# Side-chain preferences of a minibinder against dihydroorotate dehydrogenase

The target is a bacterial dihydroorotate dehydrogenase: MSAGLARDVFGVRFQNPVLLAAGTAGYGREVAEVIDLESLGGIVTKAVSVEPRAGNAAPRVSETWGGMLNSVGLANPGLDAVRREHLPWLRAHVTRARVLVNVVGKTRDDFVAVVQALDGEAGIAAFELNVSCPNVEKGGAEFGADDAVLRELVARSRAATDRPLVVKLSPTLADPARTATVAAEAGADAFTCVNTLPALVLNGSGAPRLGAGAGGLSGPPLLPVGVRMTAVVARATGKPVIGAGGIRSGADARQYLQAGALLVAIGTAALADPRAPERIVRELAA

The starting minibinder is: FKFTDNEKMSYQKAIKSSDTEEELEIDLNKLFKYRGIKKKKAKKILKYLKKEWRKYMKVVNGN

Structure prediction before any mutation:
Amino acid sequence: MSAGLARDVFGVRFQNPVLLAAGTAGYGREVAEVIDLESLGGIVTKAVSVEPRAGNAAPRVSETWGGMLNSVGLANPGLDAVRREHLPWLRAHVTRARVLVNVVGKTRDDFVAVVQALDGEAGIAAFELNVSCPNVEKGGAEFGADDAVLRELVARSRAATDRPLVVKLSPTLADPARTATVAAEAGADAFTCVNTLPALVLNGSGAPRLGAGAGGLSGPPLLPVGVRMTAVVARATGKPVIGAGGIRSGADARQYLQAGALLVAIGTAALADPRAPERIVRELAA
Amino acid sequence: FKFTDNEKMSYQKAIKSSDTEEELEIDLNKLFKYRGIKKKKAKKILKYLKKEWRKYMKVVNGN
């Protein structure tokens, strides 16, 4: 790994800027035989909720022109299983790459509970808060869509840990500069730009192709969406940004870095080619 | 098989998201239908991807 790629971001040393995005690498073990995790800057784990979640009914995946929709529904084994089974594996096997834990919840209390419970665990470099989750206390509106809700969620999470907090932003925000500023003032250390874009694909009879109806669009179409959001959020807050969405190459990653990102997260490209993250590291070093 | 990048990412997402073969089969058959893959070829691809899923699940389950 080239020394020219290493950087310090929110107080954490990353050997290079390339991460695996949440939902791409499971909790690490699942992909360790096909992806050299220790060659990367880090990984962001699959979602962690207080209770196990089964997720949405199949079909959970649909192809669309240029991209992919999914409605997995944040399926995960829950906090206890992650703590007992996955974190020990990560501590033993992922020592050069940094581990970020993606946190999800149905309420603000849920986010705080996960952060509190994991705050004492070795091997976690940061928490990534998924504020695109539906908030059951506000009729299913996203946590990130309401400034007062977001401010409280971030402030309470900040009080629960000294570790870096990364807020993963939706591409749908009406005023991303203001939303990011609210989170930064409440204690967020960094942002991931962007989460998937809500989308719907119908079949020939007019029924949704996904079991849950709508889903999140990912893949190459998100690149210009994520690059724009990165530039807006980096300028507005002066905080580190992890660029996510549509990255297939070192050139794509450079667009994010030029827009103000300090790290990049690879998702669908790693699904298409498990060697893509390592290739992107090499392309950035050239 | 020579899959496009879109096929690879969708099939791999289905593999990594399915807890049972039944769930996987539901996802894959819908993806094949979207692509207009004929039933004979779809059956061959399904057999192949089920084998890949079983390998993946062995890793997930620690076997």

All structures and all effects on binding described here come from computation, not from measurement.

## Helices 1 and 2 of the binder

Round 1 changes D to V at position 5 of the binder, and predicted affinity is essentially unchanged. Both side chains, in helix 1, only graze target A272, so little is gained or lost. The starting design remains the parent sequence, the best design so far and the basis for the next round.

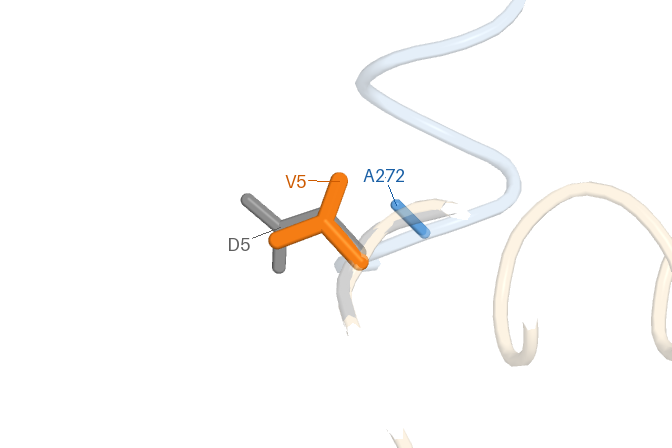
D to V at position 5 beside target A272, with the old side chain gray, the new one orange and the target blue. Here and below, any dashes link polar atoms that lie close in one sampled model; only those that persist from model to model count as bonds in the text.

Round 2 combines D to W at position 27, L to S at 31 and V to N at 59. Predicted affinity falls sharply. In the parent sequence, binder D27 hydrogen-bonds to the backbone of target R60 and V61, binder L31 covers the target strand from V61 to E63, and binder V59 rests against target R29 and E30. The variant cannot be placed reliably on the target, so its contacts are unknown. Crowding by tryptophan and the loss of leucine's nonpolar surface are both plausible causes.

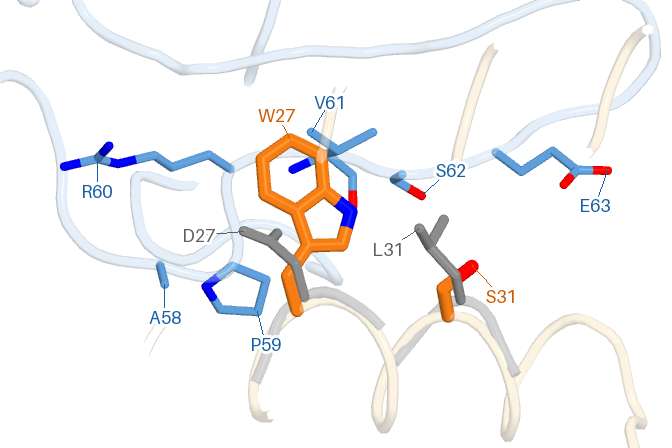
D to W at position 27 and L to S at 31, overlaid on the parent sequence's pose beside target A58 to E63.

Round 3 changes K to N at position 30, and the predicted effect is strongly positive. The lysine in helix 2 simply lies against target P59. Asparagine preserves that contact and adds hydrogen bonds to the backbone of target V61 and R209, while binder D27 gains packing against target V61. A short amide that can both donate and accept hydrogen bonds seems well matched to this exposed backbone, and removing a positive charge near target R209 may also help. The change is carried forward.

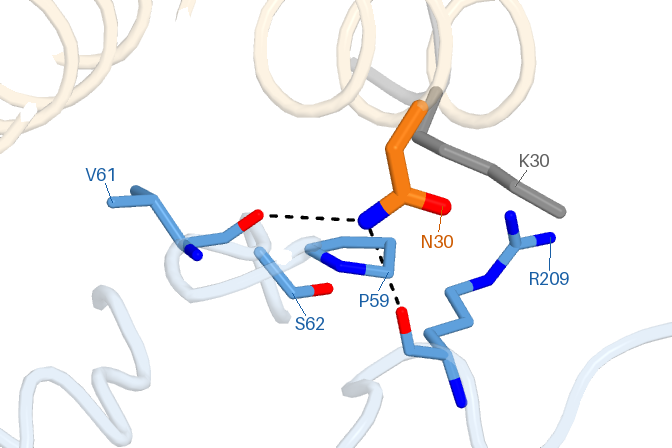
K to N at position 30, with target P59, V61, S62 and R209.

Round 4 makes three changes in helix 1: D to E at position 5, K to R at 8 and K to Q at 16. Predicted affinity rises. Binder E5, longer than aspartate, forms a salt bridge with target R248. Binder R8 stays against target A272 and adds a hydrogen bond to its backbone, and binder Q16 trades packing against target L271 for a bond to the backbone of target T24. Any of these polar contacts could contribute, and all three changes enter the parent sequence.

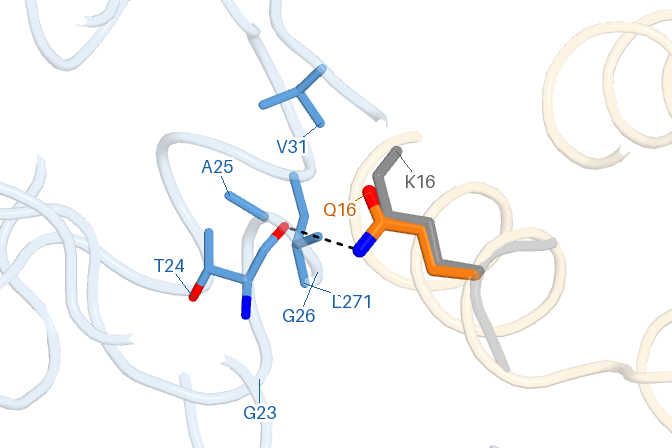
K to Q at position 16, with target G23 to G26, V31 and L271.

## Around the target strands from V61 to N70

Round 5 introduces S to H at position 10, S to D at 17, K to Y at 33 and R to H at 35. The set is computed to be highly unfavorable. Binder H10 gains contacts with target E63, G67 and M68, binder D17 keeps the serine's contacts, and binder Y33 finds no lasting partner. However, binder H35 lacks arginine's salt bridge to target E63, and binder N30 loses its bond to target V61. These losses may outweigh the added contacts.

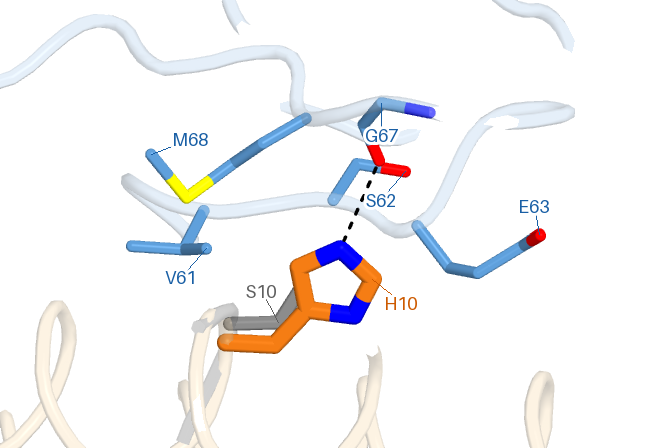
S to H at position 10, with target V61 to E63, G67 and M68.

Round 6 changes R to P at position 8, I to L at 26 and Y to R at 34, and predicted affinity is much lower. Proline gives up the contacts with target A272 and, having no backbone NH, may distort helix 1. Binder L26 touches target A58 but no longer P59, and binder R34 brings a positive charge close to target R209. The links from binder E5 to target R248 and from binder N30 to target V61 also disappear, leaving several possible causes.

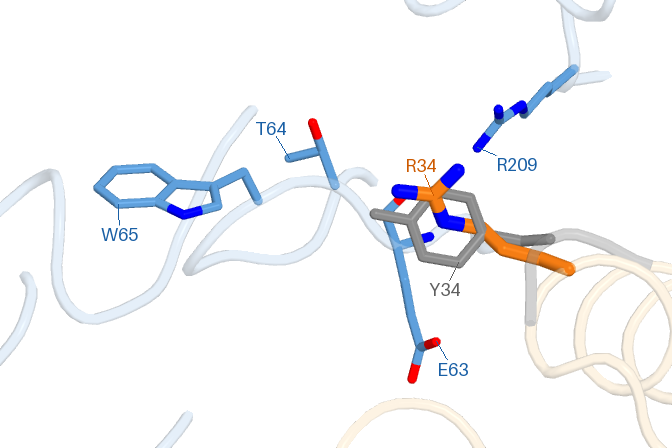
Y to R at position 34, with target E63, T64, W65 and R209.

Round 7 combines N to T at position 6, K to M at 13, K to E at 33 and V to A at 60. The predicted effect is positive. Where asparagine only brushes the surface, binder T6 hydrogen-bonds to target E63 and lies against target G66. Binder M13 loses lysine's bond to the backbone of target G23 but stays among target V61, M68, N70 and L271, a largely nonpolar site that may prefer an uncharged side chain. Contacts at binder positions 33 and 60 are much as before. The four changes are carried forward together, their separate contributions unresolved.

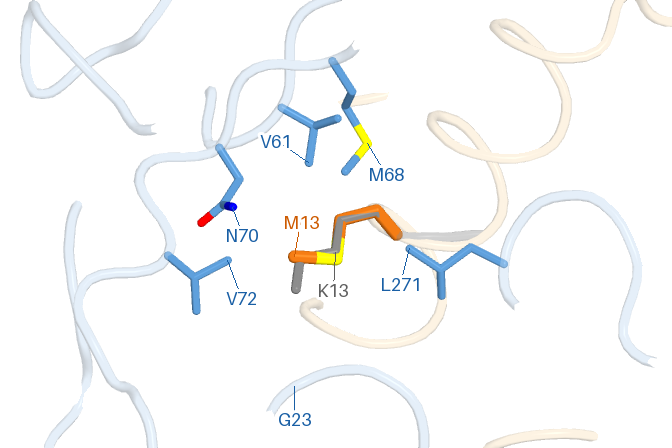
K to M at position 13, with target G23, V61, M68, N70, V72 and L271.

Round 8 changes D to N at position 27, with a roughly neutral predicted effect. The amide retains the bond to the backbone of target R60 but loses the bond to target V61 and the surrounding packing. The salt bridge to target R60 passes from binder E23 to binder D19. A negative charge at position 27 thus appears dispensable, although the parent sequence keeps aspartate.

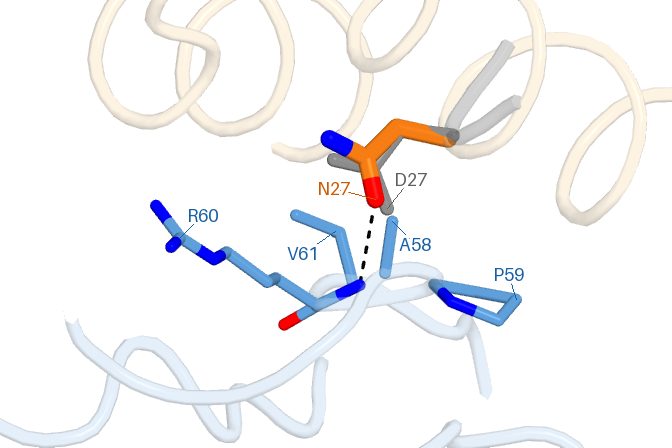
D to N at position 27, with target A58 to V61.

Round 9 makes the changes T to Q at position 6, S to V at 10, N to K at 30 and A to V at 60. Predicted affinity falls. Binder Q6 exchanges the bond to target E63 for bonds to the backbone of target T64 and G67, binder V10 covers more of the strands, and binder V60 still meets target E30. Binder K30 forfeits asparagine's hydrogen bonds, a likely cost because it reverses the change isolated in round 3.

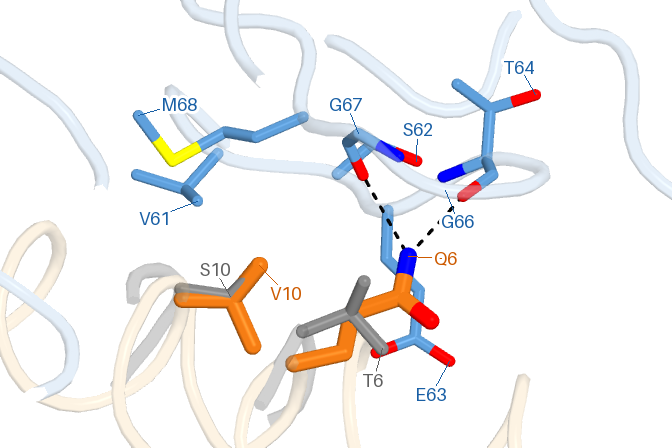
T to Q at position 6 and S to V at 10, with target V61 to T64 and G66 to M68.

Round 10 introduces E to Q at position 7, S to N at 10, Q to M at 16 and K to R at 58, and predicted affinity holds about level. Binder N10 adds packing and a bond to the backbone of target G67, whereas binder M16 replaces a hydrogen bond with packing against target T24 and A25. Binder positions 7 and 58 have little or no contact in either form. None of these changes is retained.

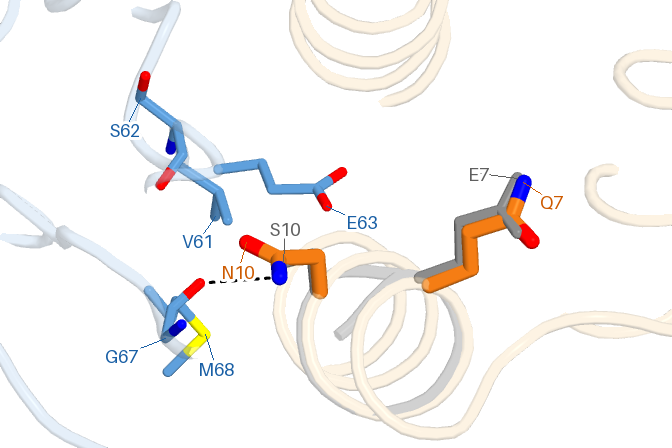
S to N at position 10 and E to Q at 7, with target V61 to E63, G67 and M68.

## Helix 1 and the flanking contacts

Round 11 combines R to V at position 8, M to K at 13, Q to L at 16 and Y to H at 34. The predicted effect is strongly negative. The nonpolar side chains of binder V8 and L16 cannot hydrogen-bond to target A272 and T24. Binder H34 keeps target R209 as a neighbor but loses target E63 and T64, and binder N30 no longer bonds to target V61. Binder K13 regains its bond to target G23, which apparently cannot compensate.

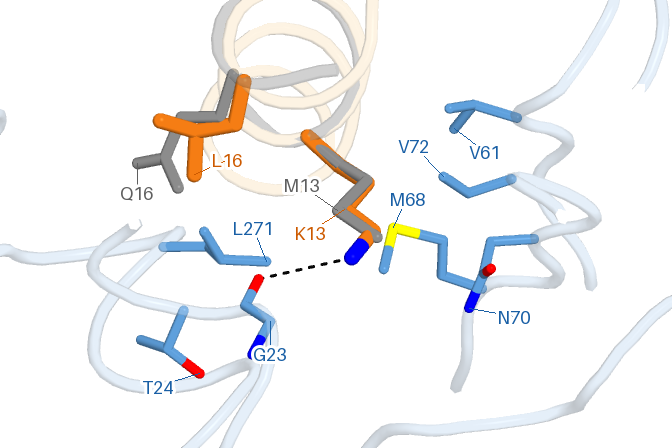
M to K at position 13 and Q to L at 16, with target G23, T24, V61, M68, N70 and L271.

Round 12 changes R to L at position 8, E to W at 33 and V to N at 59, a combination computed to be unfavorable. Binder W33 gains packing against target N203 and R209. Against this, binder L8 lacks the hydrogen bond to target A272, binder N59 in helix 3 loses touch with target E33, and binder M13 parts from target N70. The contacts do not single out a cause.

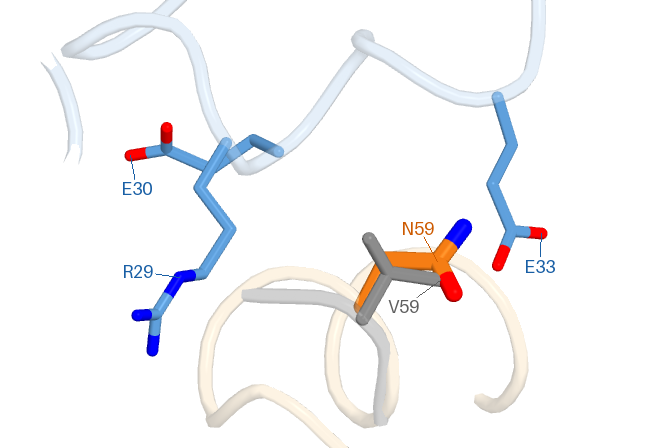
V to N at position 59, with target R29, E30 and E33.

Round 13 changes S to N at position 10 alone, and predicted affinity hardly moves. Serine touches target M68, while asparagine also reaches target V61, E63 and the backbone of G67. Neighboring binder M9 shifts from target M68 to G67, which may offset the gain. Added contacts need not raise predicted affinity, and the parent sequence keeps serine.

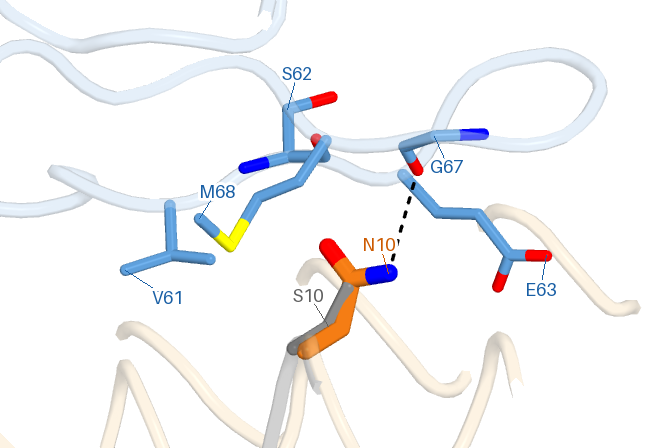
S to N at position 10, with target V61 to E63, G67 and M68.

Round 14 introduces T to S at position 6, Q to M at 16 and N to R at 30. Predicted affinity is lower. Binder S6 loses the hydrogen bond to target E63, and binder R30 bonds to the backbone of target R209 but not V61. Binder M16 lies against target T24 and A25, as it does in the neutral round 10, so positions 6 and 30 are the likelier sources of the loss.

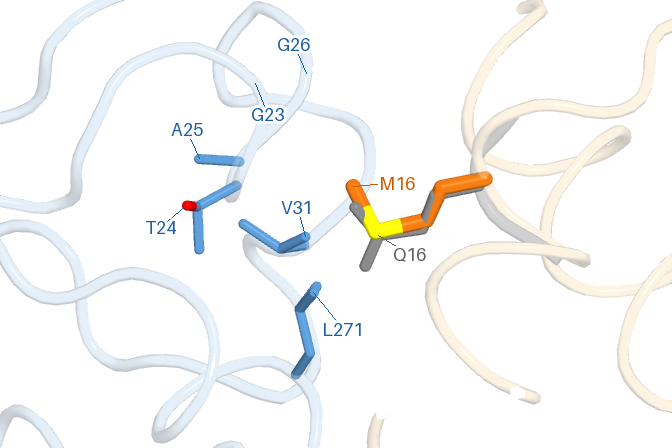
Q to M at position 16, with target G23 to G26, V31 and L271.

Round 15 changes E to Q at position 7, R to H at 8 and E to K at 33, and is computed to be about neutral. Binder positions 7 and 33 stay at the fringe of the interface. Binder H8 rests against target A272 without arginine's hydrogen bond, suggesting that losing this bond does not by itself explain rounds 11 and 12. The parent sequence stands.

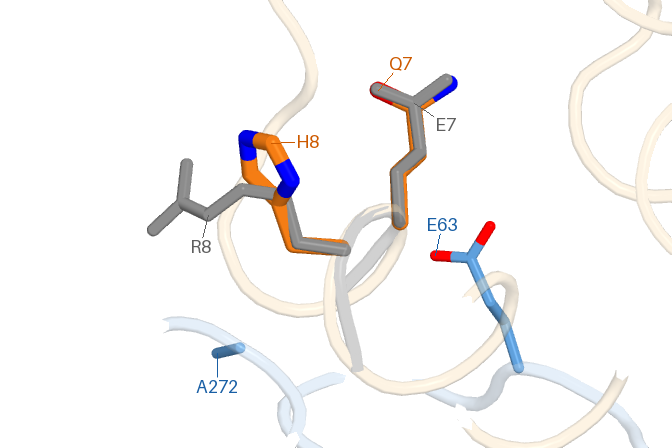
R to H at position 8 and E to Q at 7, with target E63 and A272.

## Helix 2 and the adjoining loop

Round 16 combines R to M at position 8, Q to V at 12, N to D at 30 and A to L at 60. Predicted affinity falls steeply. Binder M8, V12 and L60 maintain packing against target A272, L271 and E30, respectively, but the hydrogen bond to target A272 and the salt bridge from binder E5 to target R248 are lost. Binder D30 forms a salt bridge with target R209 yet lacks asparagine's bonds to the target backbone. Aspartate has no side-chain NH to donate, which may matter more than the new charge pair, though the change is not isolated.

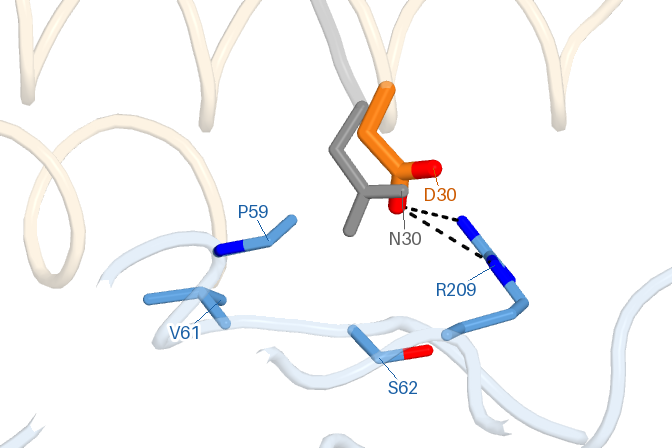
N to D at position 30, with target P59, V61, S62 and R209.

Round 17 changes K to P at position 38, leaving predicted affinity about the same. Neither residue in this binder loop makes a persistent contact with the target, and the change is not adopted.

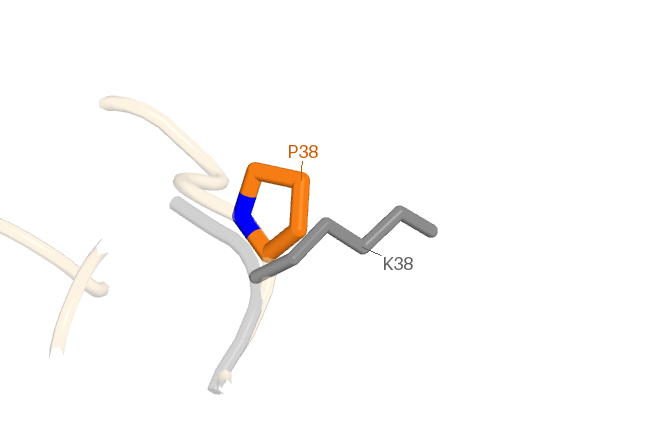
K to P at position 38, with no target residue near enough to be drawn.

## The interface as a whole

The best design carries the changes from rounds 3, 4 and 7. Its interface is modelled with confidence, and its predicted affinity is much higher than that of the starting design.

Its sequence is: FKFTETERMSYQMAIQSSDTEEELEIDLNNLFEYRGIKKKKAKKILKYLKKEWRKYMKVANGN

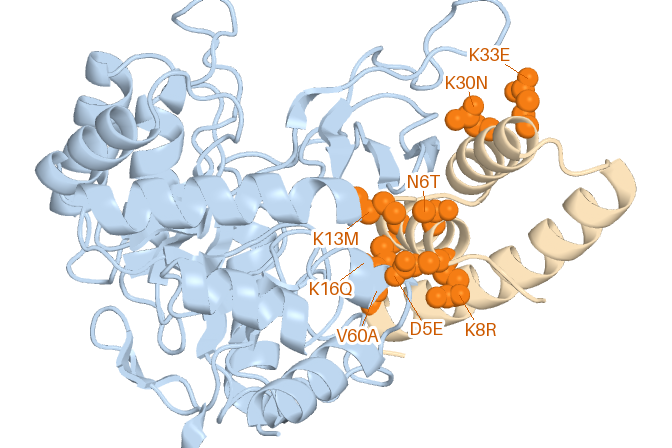
The final complex, with the target pale blue, the binder pale orange and the side chains that differ from the start as orange spheres.

The predictions most clearly favor asparagine at binder position 30, where a short, neutral amide links the backbone of target V61 and R209. Every variant that replaces it with lysine, arginine or aspartate has lower predicted affinity. Around it, the favored helix 2 has aspartate or asparagine at 27, leucine at 31 and tyrosine at 34 against the target strand, and arginine at 35 paired with target E63, although the evidence for the last three comes from combined changes.

In helix 1, again on grouped evidence, the predictions favor methionine at 13 in the site lined by target V61, M68 and L271. They also favor glutamate at 5 for target R248, threonine at 6 for target E63, arginine or histidine at 8 for target A272, and glutamine at 16 for target T24, with methionine apparently tolerated there. Helix 3 meets target E30 through Y56 and small nonpolar residues at 59 and 60, while binder positions 7, 38 and 58 appear permissive.

The features to avoid, judging from the disfavored combinations, are proline within helix 1, a bulky residue at 27 together with a small polar one at 31, a positive charge at 34 beside target R209, and changes elsewhere that separate binder N30 from the backbone of target V61.